Designing a minibinder against tyrosine recombinase XerD

Target sequence: MADRTVKAYVRAVRQLAEFLKRSPEEVCDDHIREYFLHLKNDRRFANGSLRVSLAGIRFFYRNTCRREFPSLDLLRLQSINALPEVITIKQVHQIVDATTTLRMRTYFWTVYSLGLRLNEGLHLQVGDIDAARGLVHIHRGKGAKDRYITLPTSTLLMLREYWVTHRNKRWLFPADGRNHTLAKKGVSVAKTPMSEAAVQGAMKLITTKIDFGKKVSLHTLRHSYATHLLEAGVSLKFIQQASRS

Starting minibinder: ETIYETPQDAIDALSSSTNPYNILIGEALQERFEDAAENGEEISAEEFLDRQEEVEDEVYDRIMDANQ

Structure prediction before any mutation:
Amino acid sequence: MADRTVKAYVRAVRQLAEFLKRSPEEVCDDHIREYFLHLKNDRRFANGSLRVSLAGIRFFYRNTCRREFPSLDLLRLQSINALPEVITIKQVHQIVDATTTLRMRTYFWTVYSLGLRLNEGLHLQVGDIDAARGLVHIHRGKGAKDRYITLPTSTLLMLREYWVTHRNKRWLFPADGRNHTLAKKGVSVAKTPMSEAAVQGAMKLITTKIDFGKKVSLHTLRHSYATHLLEAGVSLKFIQQASRS
Amino acid sequence: ETIYETPQDAIDALSSSTNPYNILIGEALQERFEDAAENGEEISAEEFLDRQEEVEDEVYDRIMDANQ
């Protein structure tokens, strides 16, 4: 456990005890509710500070007193962001053009043009490409079925252009390591793909430089692709009729 | 960026969207949550996000099938 986390947890428990003027063993669920209402309403704590306090108190009682408090579950400060943003095809090109490396430009275009999730793009393998049939095999996560999708010629050409720079026999997007085992020449023998952090960081740099007026992430590319297909000709009525059976 | 406090609020927002993909997602989520409610189940925010991801994939697959 990180030193700052331990200090924050100790502080949270100390402040609880100071507010209630009771030993920790004497605290009941109603006291916990009172304390968090005090933090929220009187002290005006931000949600992040409330989450740290809740985590510290839960950790202490669970590990020291083997106790749970139902009120801590009711005070979980979780947000749901259910409306993913959509960008235009022009804005997709702005993202692709803003990348400075062939690697990231190829990755972002591949994800958009195939409608892939972030990790589906990262885990693309050389053996997944069937250039003769113009298909790519997409390996889905647990609970989703694998899918073969049409591989646009422009996407295939970009993938080939990037591949010749690294020639990795397994990964289309191999890891670019920063240690001895994954140094510059190690890309051709890398055993893992690029990290999520690398592509998320590249997107963050782009969105720092270009103001889209909305939050844009890799999920935005996939969501926009599906939306663009519906707007281009896949009827909402057709989809509803197909699902009636 | 819009933030919702409950799964039902998020479903309502999806279903009232002008984006046809969001509408399909909201309808499918509504069906799943109605089934859970009939069985007396409460859905956490974490469960909601997991189910939203599943529904997004299912709707995506239907769109891709229709597009061939």
């Amino acid at each position: 456990m990180a030193d700052r986390t331990v200090k924050a947890y100790v502080r949270a428990v100390r402040q609880l005890a100071e507010f209630l003027k009771r030993s920790p063993e004497e605290v009941c669920d109603d006291h916990i509710r009172e304390y968090f209402l005090h933090l929220k309403n009187d002290r005006r704590f931000a949600n992040g500070s409330l989450r740290v306090s809740l985590a510290g108190i839960r950790f202490f009682y669970r590990n020291t007193c083997r106790r749970e408090f139902p009120s801590l579950d009711l005070l979980r400060l979780q947000s749901i962001n259910a409306l993913p943003e959509v960008i235009t095809i022009k804005q997709v090109h702005q993202i692709v053009d803003a990348t400075t490396t062939l690697r990231m430009r190829t990755y972002f275009w591949t994800v958009y043009s195939l409608g892939l999730r972030l990790n589906e793009g990262l885990h693309l393998q050389v053996g997944d490409i069937d250039a003769a049939r113009g298909l790519v095999h997409i390996h889905r996560g647990k609970g989703a079925k694998d899918r073969y999708i049409t591989l646009p010629t422009s996407t295939l050409l970009m993938l080939r252009e990037y591949w010749v720079t690294h020639r990795n026999k397994r990964w289309l997007f191999p890891a670019d390591g920063r240690n001895h085992t994954l140094a510059k020449k190690g890309v051709s023998v890398a055993k893992t793909p690029m990290s999520e952090a690398a592509v998320q960081g590249a997107m963050k740099l782009i969105t720092t430089k270009i103001d889209f007026g909305k939050k844009v992430s890799l999920h935005t590319l996939r969501h926009s692709y599906a939306t663009h297909l519906l707007e281009a000709g896949v009827s909402l009525k057709f989809i509803q009729q197909a699902s009636r059976s | 960026e819009t933030i919702y406090e409950t799964p039902q609020d998020a479903i309502d927002a999806l279903s009232s969207s002008t984006n046809p993909y969001n509408i399909l997602i909201g309808e499918a989520l509504q069906e799943r949550f109605e089934d859970a409610a009939e069985n007396g189940e409460e859905i956490s925010a974490e469960e909601f996000l997991d189910r939203q991801e599943e529904v997004e994939d299912e709707v995506y697959d239907r769109i891709m099938d229709a597009n061939q």

All structures and effects described here come from a prediction model rather than from measurement, so real binding may differ.

Round 1. The edits are T18D and N19D, in the loop before the binder's second helix. T18 has no steady target contact, while N19 hydrogen bonds to the target's T227. The pair is predicted to be advantageous and gives the first working design. D18 still makes no lasting contact, but D19 rests against T227 and hydrogen bonds to both it and the target's H223. A carboxylate that accepts bonds from both a histidine and a threonine is the likely gain, though the edits are not tested separately.

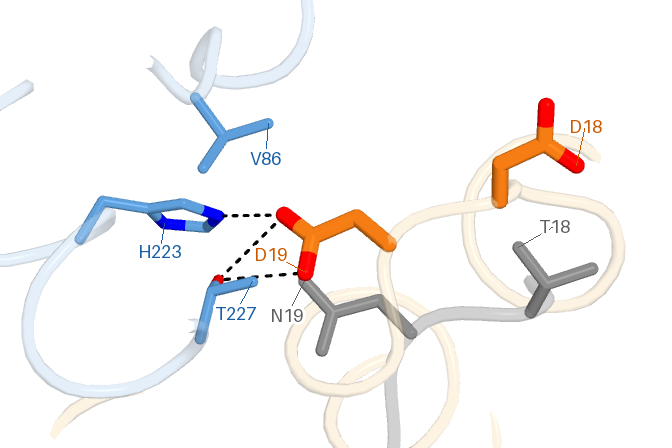
T18D and N19D by the target's V86, H223 and T227, with old side chains in gray, new ones in orange and target residues in blue. Each close-up shows one of several predicted models, with close polar atoms joined by dashes; only those that persist from model to model count as bonds in the text.

Round 2. L49F enlarges a residue in the binder's third helix that lies against the target's I80. Predicted binding is about the same, so the working design keeps leucine. F49 touches the target's S79 as well as I80, while the binder loses a backbone hydrogen bond between its T2 and the target's A82. This target loop seems to accept a larger hydrophobic group without rewarding it.

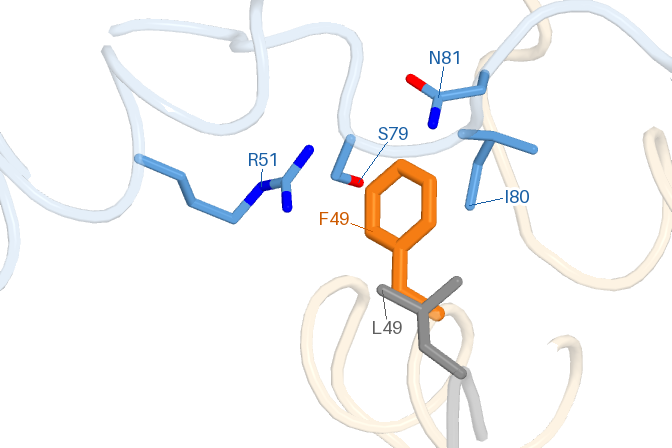
L49F with the target's R51, S79, I80 and N81.

Round 3. Y4F is paired with A45L. The binder's Y4, in its N-terminal loop, makes a backbone hydrogen bond with the target's I80, and A45, in the third helix, touches the target's Q78. The edits are predicted to be tolerated, with no gain, and neither is kept. L45 now meets I80, but F4 only grazes I80 and N81, and the backbone bonds of binder residues 2 and 4 disappear. The new hydrophobic contact may offset a looser N-terminus.

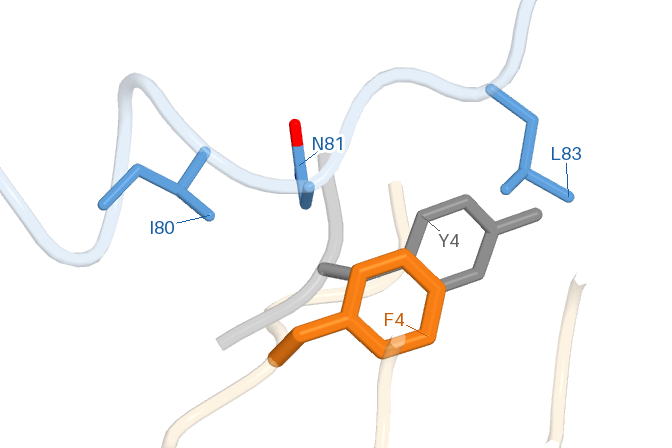
Y4F beside the target's I80, N81 and L83.

Round 4. Next come P7Y in the binder's first helix and R62S in its third. P7 sits against the target's I80, whereas R62 only brushes the target's L236 and Q240. Predicted binding is essentially unchanged, and the working design stands. Y7 still contacts I80, S62 hardly reaches L236, and several nearby contacts are traded for others. The arginine was probably contributing little.

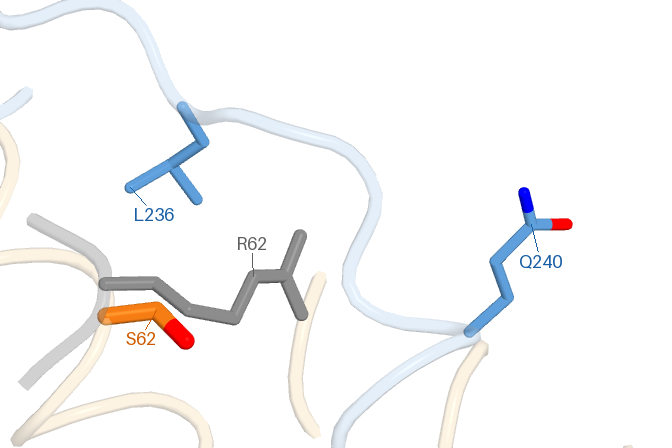
R62S near the target's L236 and Q240.

Round 5. A45K and I63V both fall in the binder's third helix. A45 touches the target's Q78, and I63 nestles among the target's L229, L230 and L236. Predicted binding is weaker, and both edits are dropped. K45 lies against I80, while V63 retains only L230. Valine is one carbon shorter and likely underfills this leucine patch, although the lysine may share the blame.

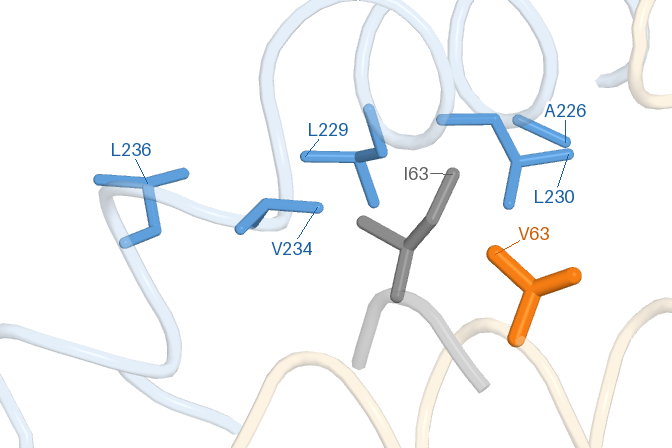
I63V among the target's A226, L229, L230, V234 and L236.

Round 6. T2F, I3V and Y4F rewrite the binder's N-terminal loop. T2 and Y4 form backbone hydrogen bonds with the target's A82 and I80 respectively, and I3 touches its S79. The set is predicted to be tolerated but no better, so it is not carried forward. The loop finds different partners: F2 meets the target's N47 and L50, F4 meets L74 and L75, and V3 makes only glancing contacts. Such a rearrangement at no apparent cost suggests that this end is not a main anchor.

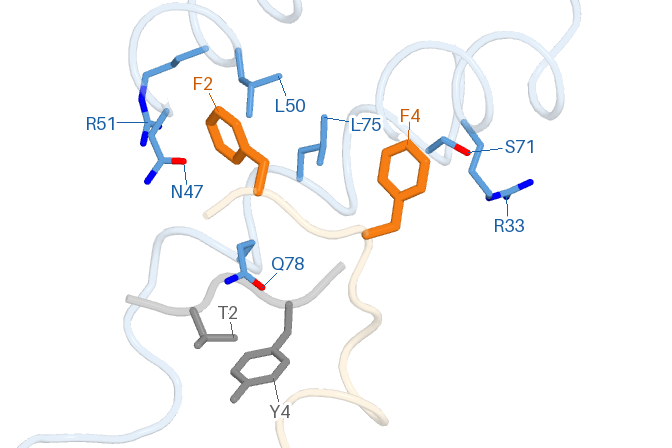
T2F and Y4F near the target's N47, L50 and L75, with the old binder laid onto the new pose.

Round 7. P20D changes a proline at the start of the binder's second helix, where it rests on the target's T227 and L230. This edit is predicted to be damaging, and proline stays. D20 gives up T227 and lies against L230 and L236. The salt bridge from the binder's D65 to the target's R147 is also lost. Unlike its neighbour D19, this aspartate faces leucines, which probably cannot compensate for stripping water from its charge.

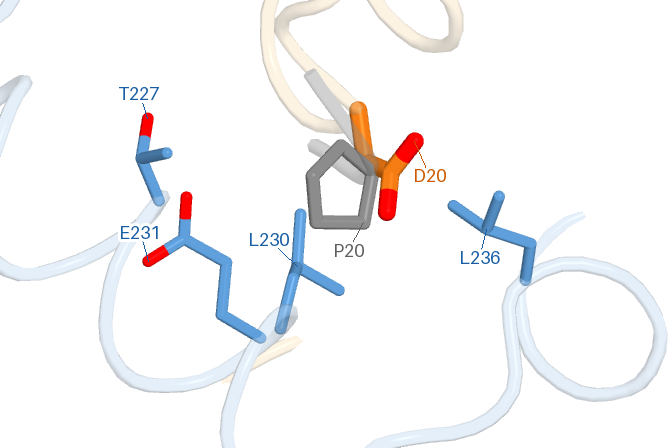
P20D with the target's T227, L230, E231 and L236.

Round 8. Y60S and N67K go into the binder's third helix. Y60 covers the target's G115, R222 and A226 and hydrogen bonds to the G115 backbone, while N67 touches the target's L229 and V234. Predicted binding is much weaker, so the pair is discarded. S60 scarcely reaches R222 and A226, and K67 gains a hydrogen bond to the target's Y225 but leaves V234. The binder's D19 and N22 both lose their bonds to H223. Removing the ring likely leaves a gap in the middle of the interface, though K67 cannot be cleared of a role.

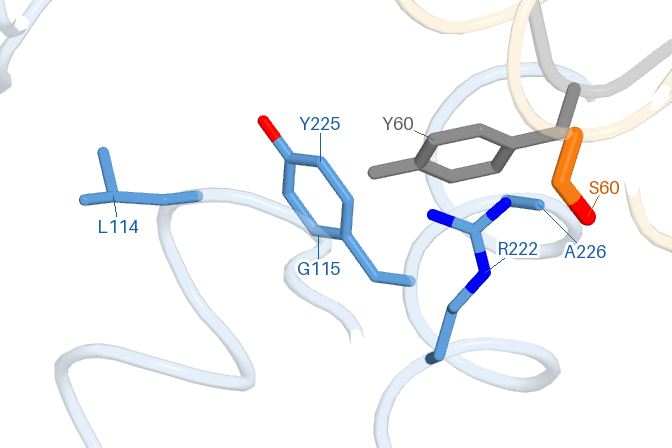
Y60S with the target's L114, G115, R222, Y225 and A226.

Round 9. T6Y replaces a residue in the binder's N-terminal loop that only skims the target's I80. The edit is predicted to be neutral and is left out. Y6 makes no more of that contact than threonine did, which suggests that the position offers a ring little to lean on.

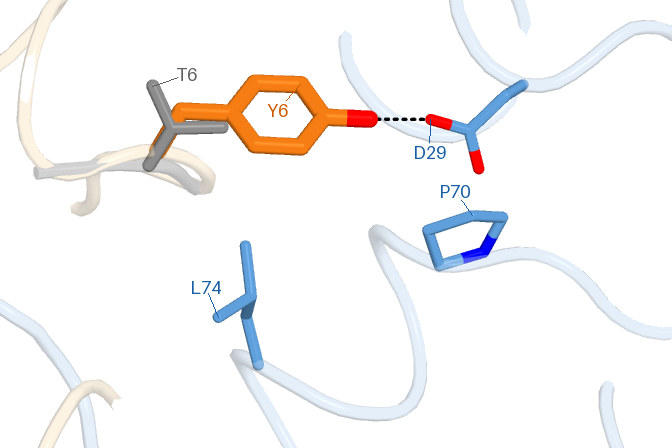
T6Y shown with the target's D29, P70 and L74, with the old binder laid onto the new pose.

Round 10. The edits are P7Y, Y21D and E27S. The binder's P7 touches the target's I80. In the binder's second helix, Y21 lies across the target's H223, A226 and T227, and E27 has no lasting contact. The combination is predicted to be severely damaging and is rejected. The model cannot place this variant reliably, so there are no new contacts to read. Since P7Y was tolerated in round 4 and E27 holds nothing steadily, the main suspect is Y21D, which swaps a broad ring for a small charged group.

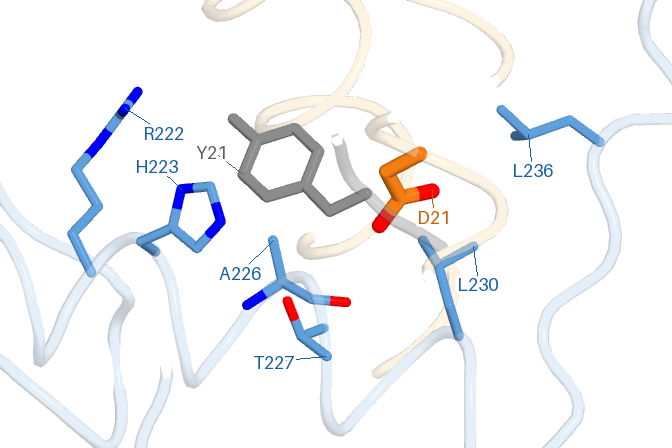
Y21D near the target's H223, A226, T227 and L230, with the variant laid onto the earlier design's pose.

Round 11. D61W and I63Y put two aromatic residues into the binder's third helix. D61 forms salt bridges with the target's R140 and R147, and I63 occupies the patch of L229, L230 and L236. Predicted binding is far weaker, and the working design remains as it was. Again no trustworthy bound structure emerges. Tryptophan cannot pair with the arginines as a carboxylate does, and tyrosine may be too bulky or polar for the leucines. Either or both could be responsible.

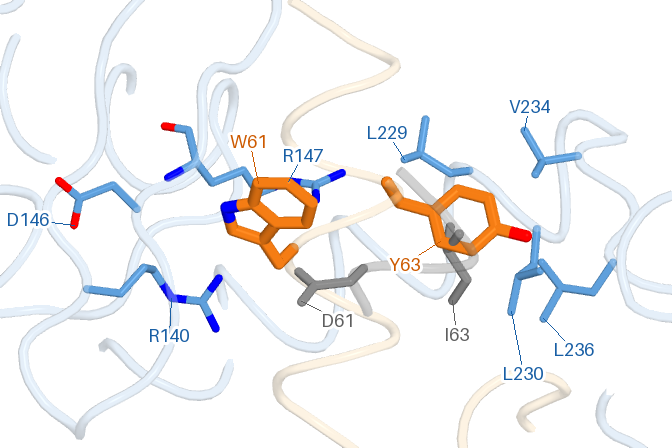
D61W and I63Y by the target's R140, R147, L229, L230 and L236, with the variant laid onto the earlier design's pose.

Round 12. Y60F removes the hydroxyl from the binder residue that covers the target's G115, R222 and A226 and hydrogen bonds to the G115 backbone. Predicted binding is stronger, and F60 joins the working design. It stays against all three residues without the hydrogen bond. Read alongside round 8, this suggests that the ring is what matters, and that the bond may not have repaid the cost of burying a hydroxyl.

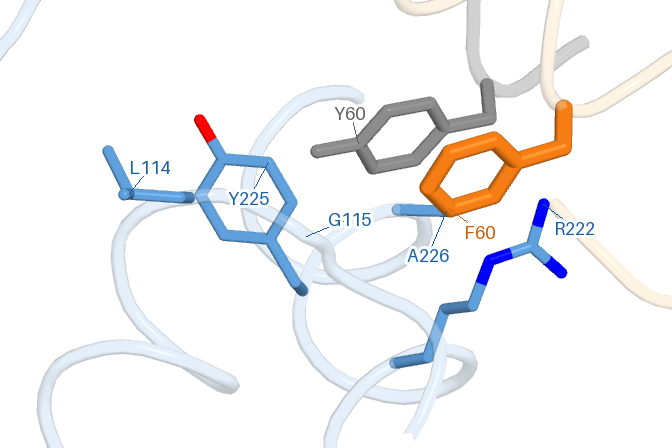
Y60F with the target's L114, G115, R222, Y225 and A226.

Round 13. D19N is combined with D65T and A66N, both late in the binder's third helix. D19 touches the target's V86 and hydrogen bonds to its H223 and T227, D65 forms a salt bridge with R147, and A66 only grazes S235. Together the edits are predicted to be highly damaging, and none is kept. N19 holds T227 but loses H223 and V86, while T65 and N66 make no steady contact. Losing two interacting carboxylates is the likely cause, which fits round 1, but their shares cannot be separated.

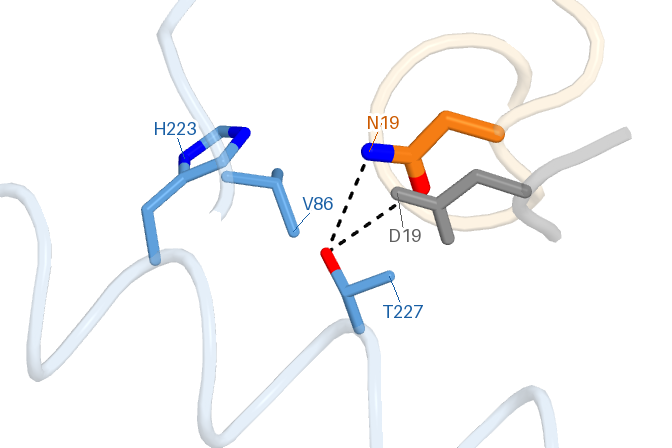
D19N with the target's V86, H223 and T227.

Round 14. L14Y, Y21F and M64Q alter one residue in each binder helix. L14 touches the target's L83, Y21 lies on H223, A226 and T227, and M64 rests against R147, I149 and Y225. The trio is predicted to be advantageous and enters the working design. Y14 extends to the target's P84, and F21 keeps the tyrosine's contacts. Q64 stays against I149 and Y225 while hydrogen bonding to R147, Y225 and the backbone of the target's L114. Glutamine has roughly methionine's reach and can satisfy these polar groups, a plausible explanation, though no edit is isolated.

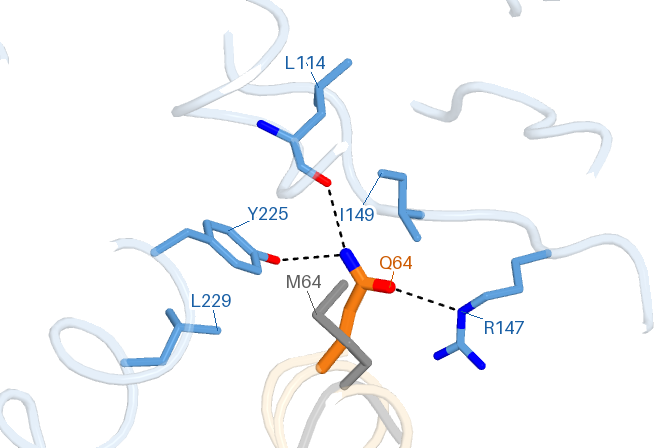
M64Q among the target's L114, R147, I149, Y225 and L229.

Round 15. Y4F is tried alone, at a binder residue that now touches the target's L83 and makes a backbone hydrogen bond with I80. It is predicted to be tolerated without benefit, so tyrosine stays. F4 lies against I80, A82 and L83 but lacks the backbone bond. As in rounds 3 and 6, the N-terminus appears able to exchange one set of contacts for another.

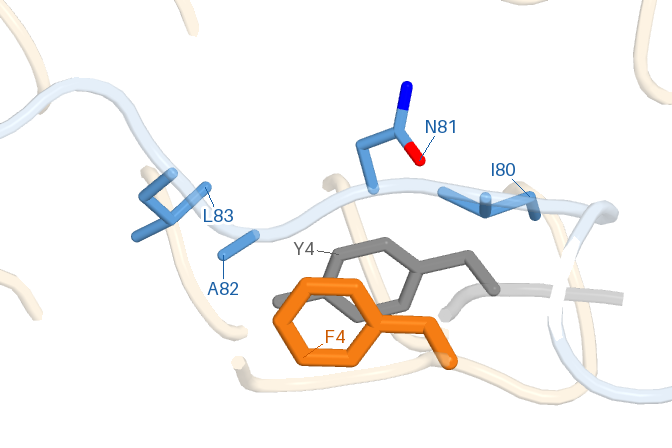
Y4F with the target's I80, N81, A82 and L83.

The best design overall is the one from round 14, carrying L14Y, T18D, N19D, Y21F, Y60F and M64Q. Its predicted binding is much stronger than that of the start, and its interface is modelled with confidence.

Final minibinder: ETIYETPQDAIDAYSSSDDPFNILIGEALQERFEDAAENGEEISAEEFLDRQEEVEDEVFDRIQDANQ

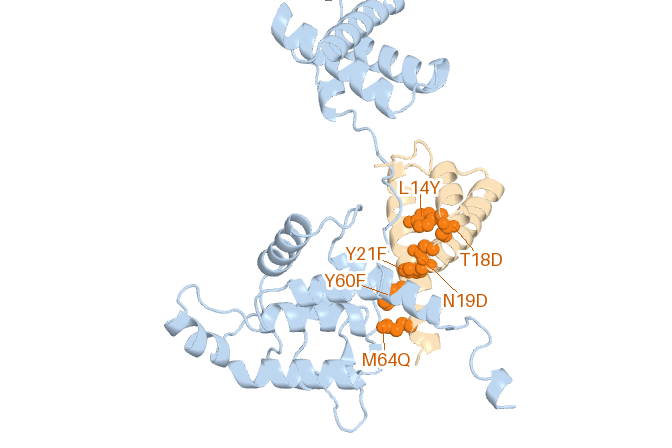
The final complex, with the target in pale blue, the binder in pale orange and side chains that differ from the start as orange spheres.

The predictions favor a nonpolar core laid along the target's helix from R222 to L230. That means aromatic rings at binder positions 60 and 21, with phenylalanine preferred over tyrosine at 60, isoleucine at 63 in the leucine patch, and proline at 20. Around the core they favor matched polar groups: aspartate at 19 for the target's H223 and T227, glutamine at 64 for L114, R147 and Y225, and aspartates at 61 and 65 for R140 and R147. The binder's D57, never edited, also pairs with the target's R117 and R222.

The changes to avoid, mostly judged from combined edits, are shrinking either ring, putting a charge at 20, resizing 63, and removing the acids at 19, 61 and 65. The binder's N-terminal loop and its position 49, which face the target's loop around I80, are predicted to tolerate change but gain nothing from the substitutions tried.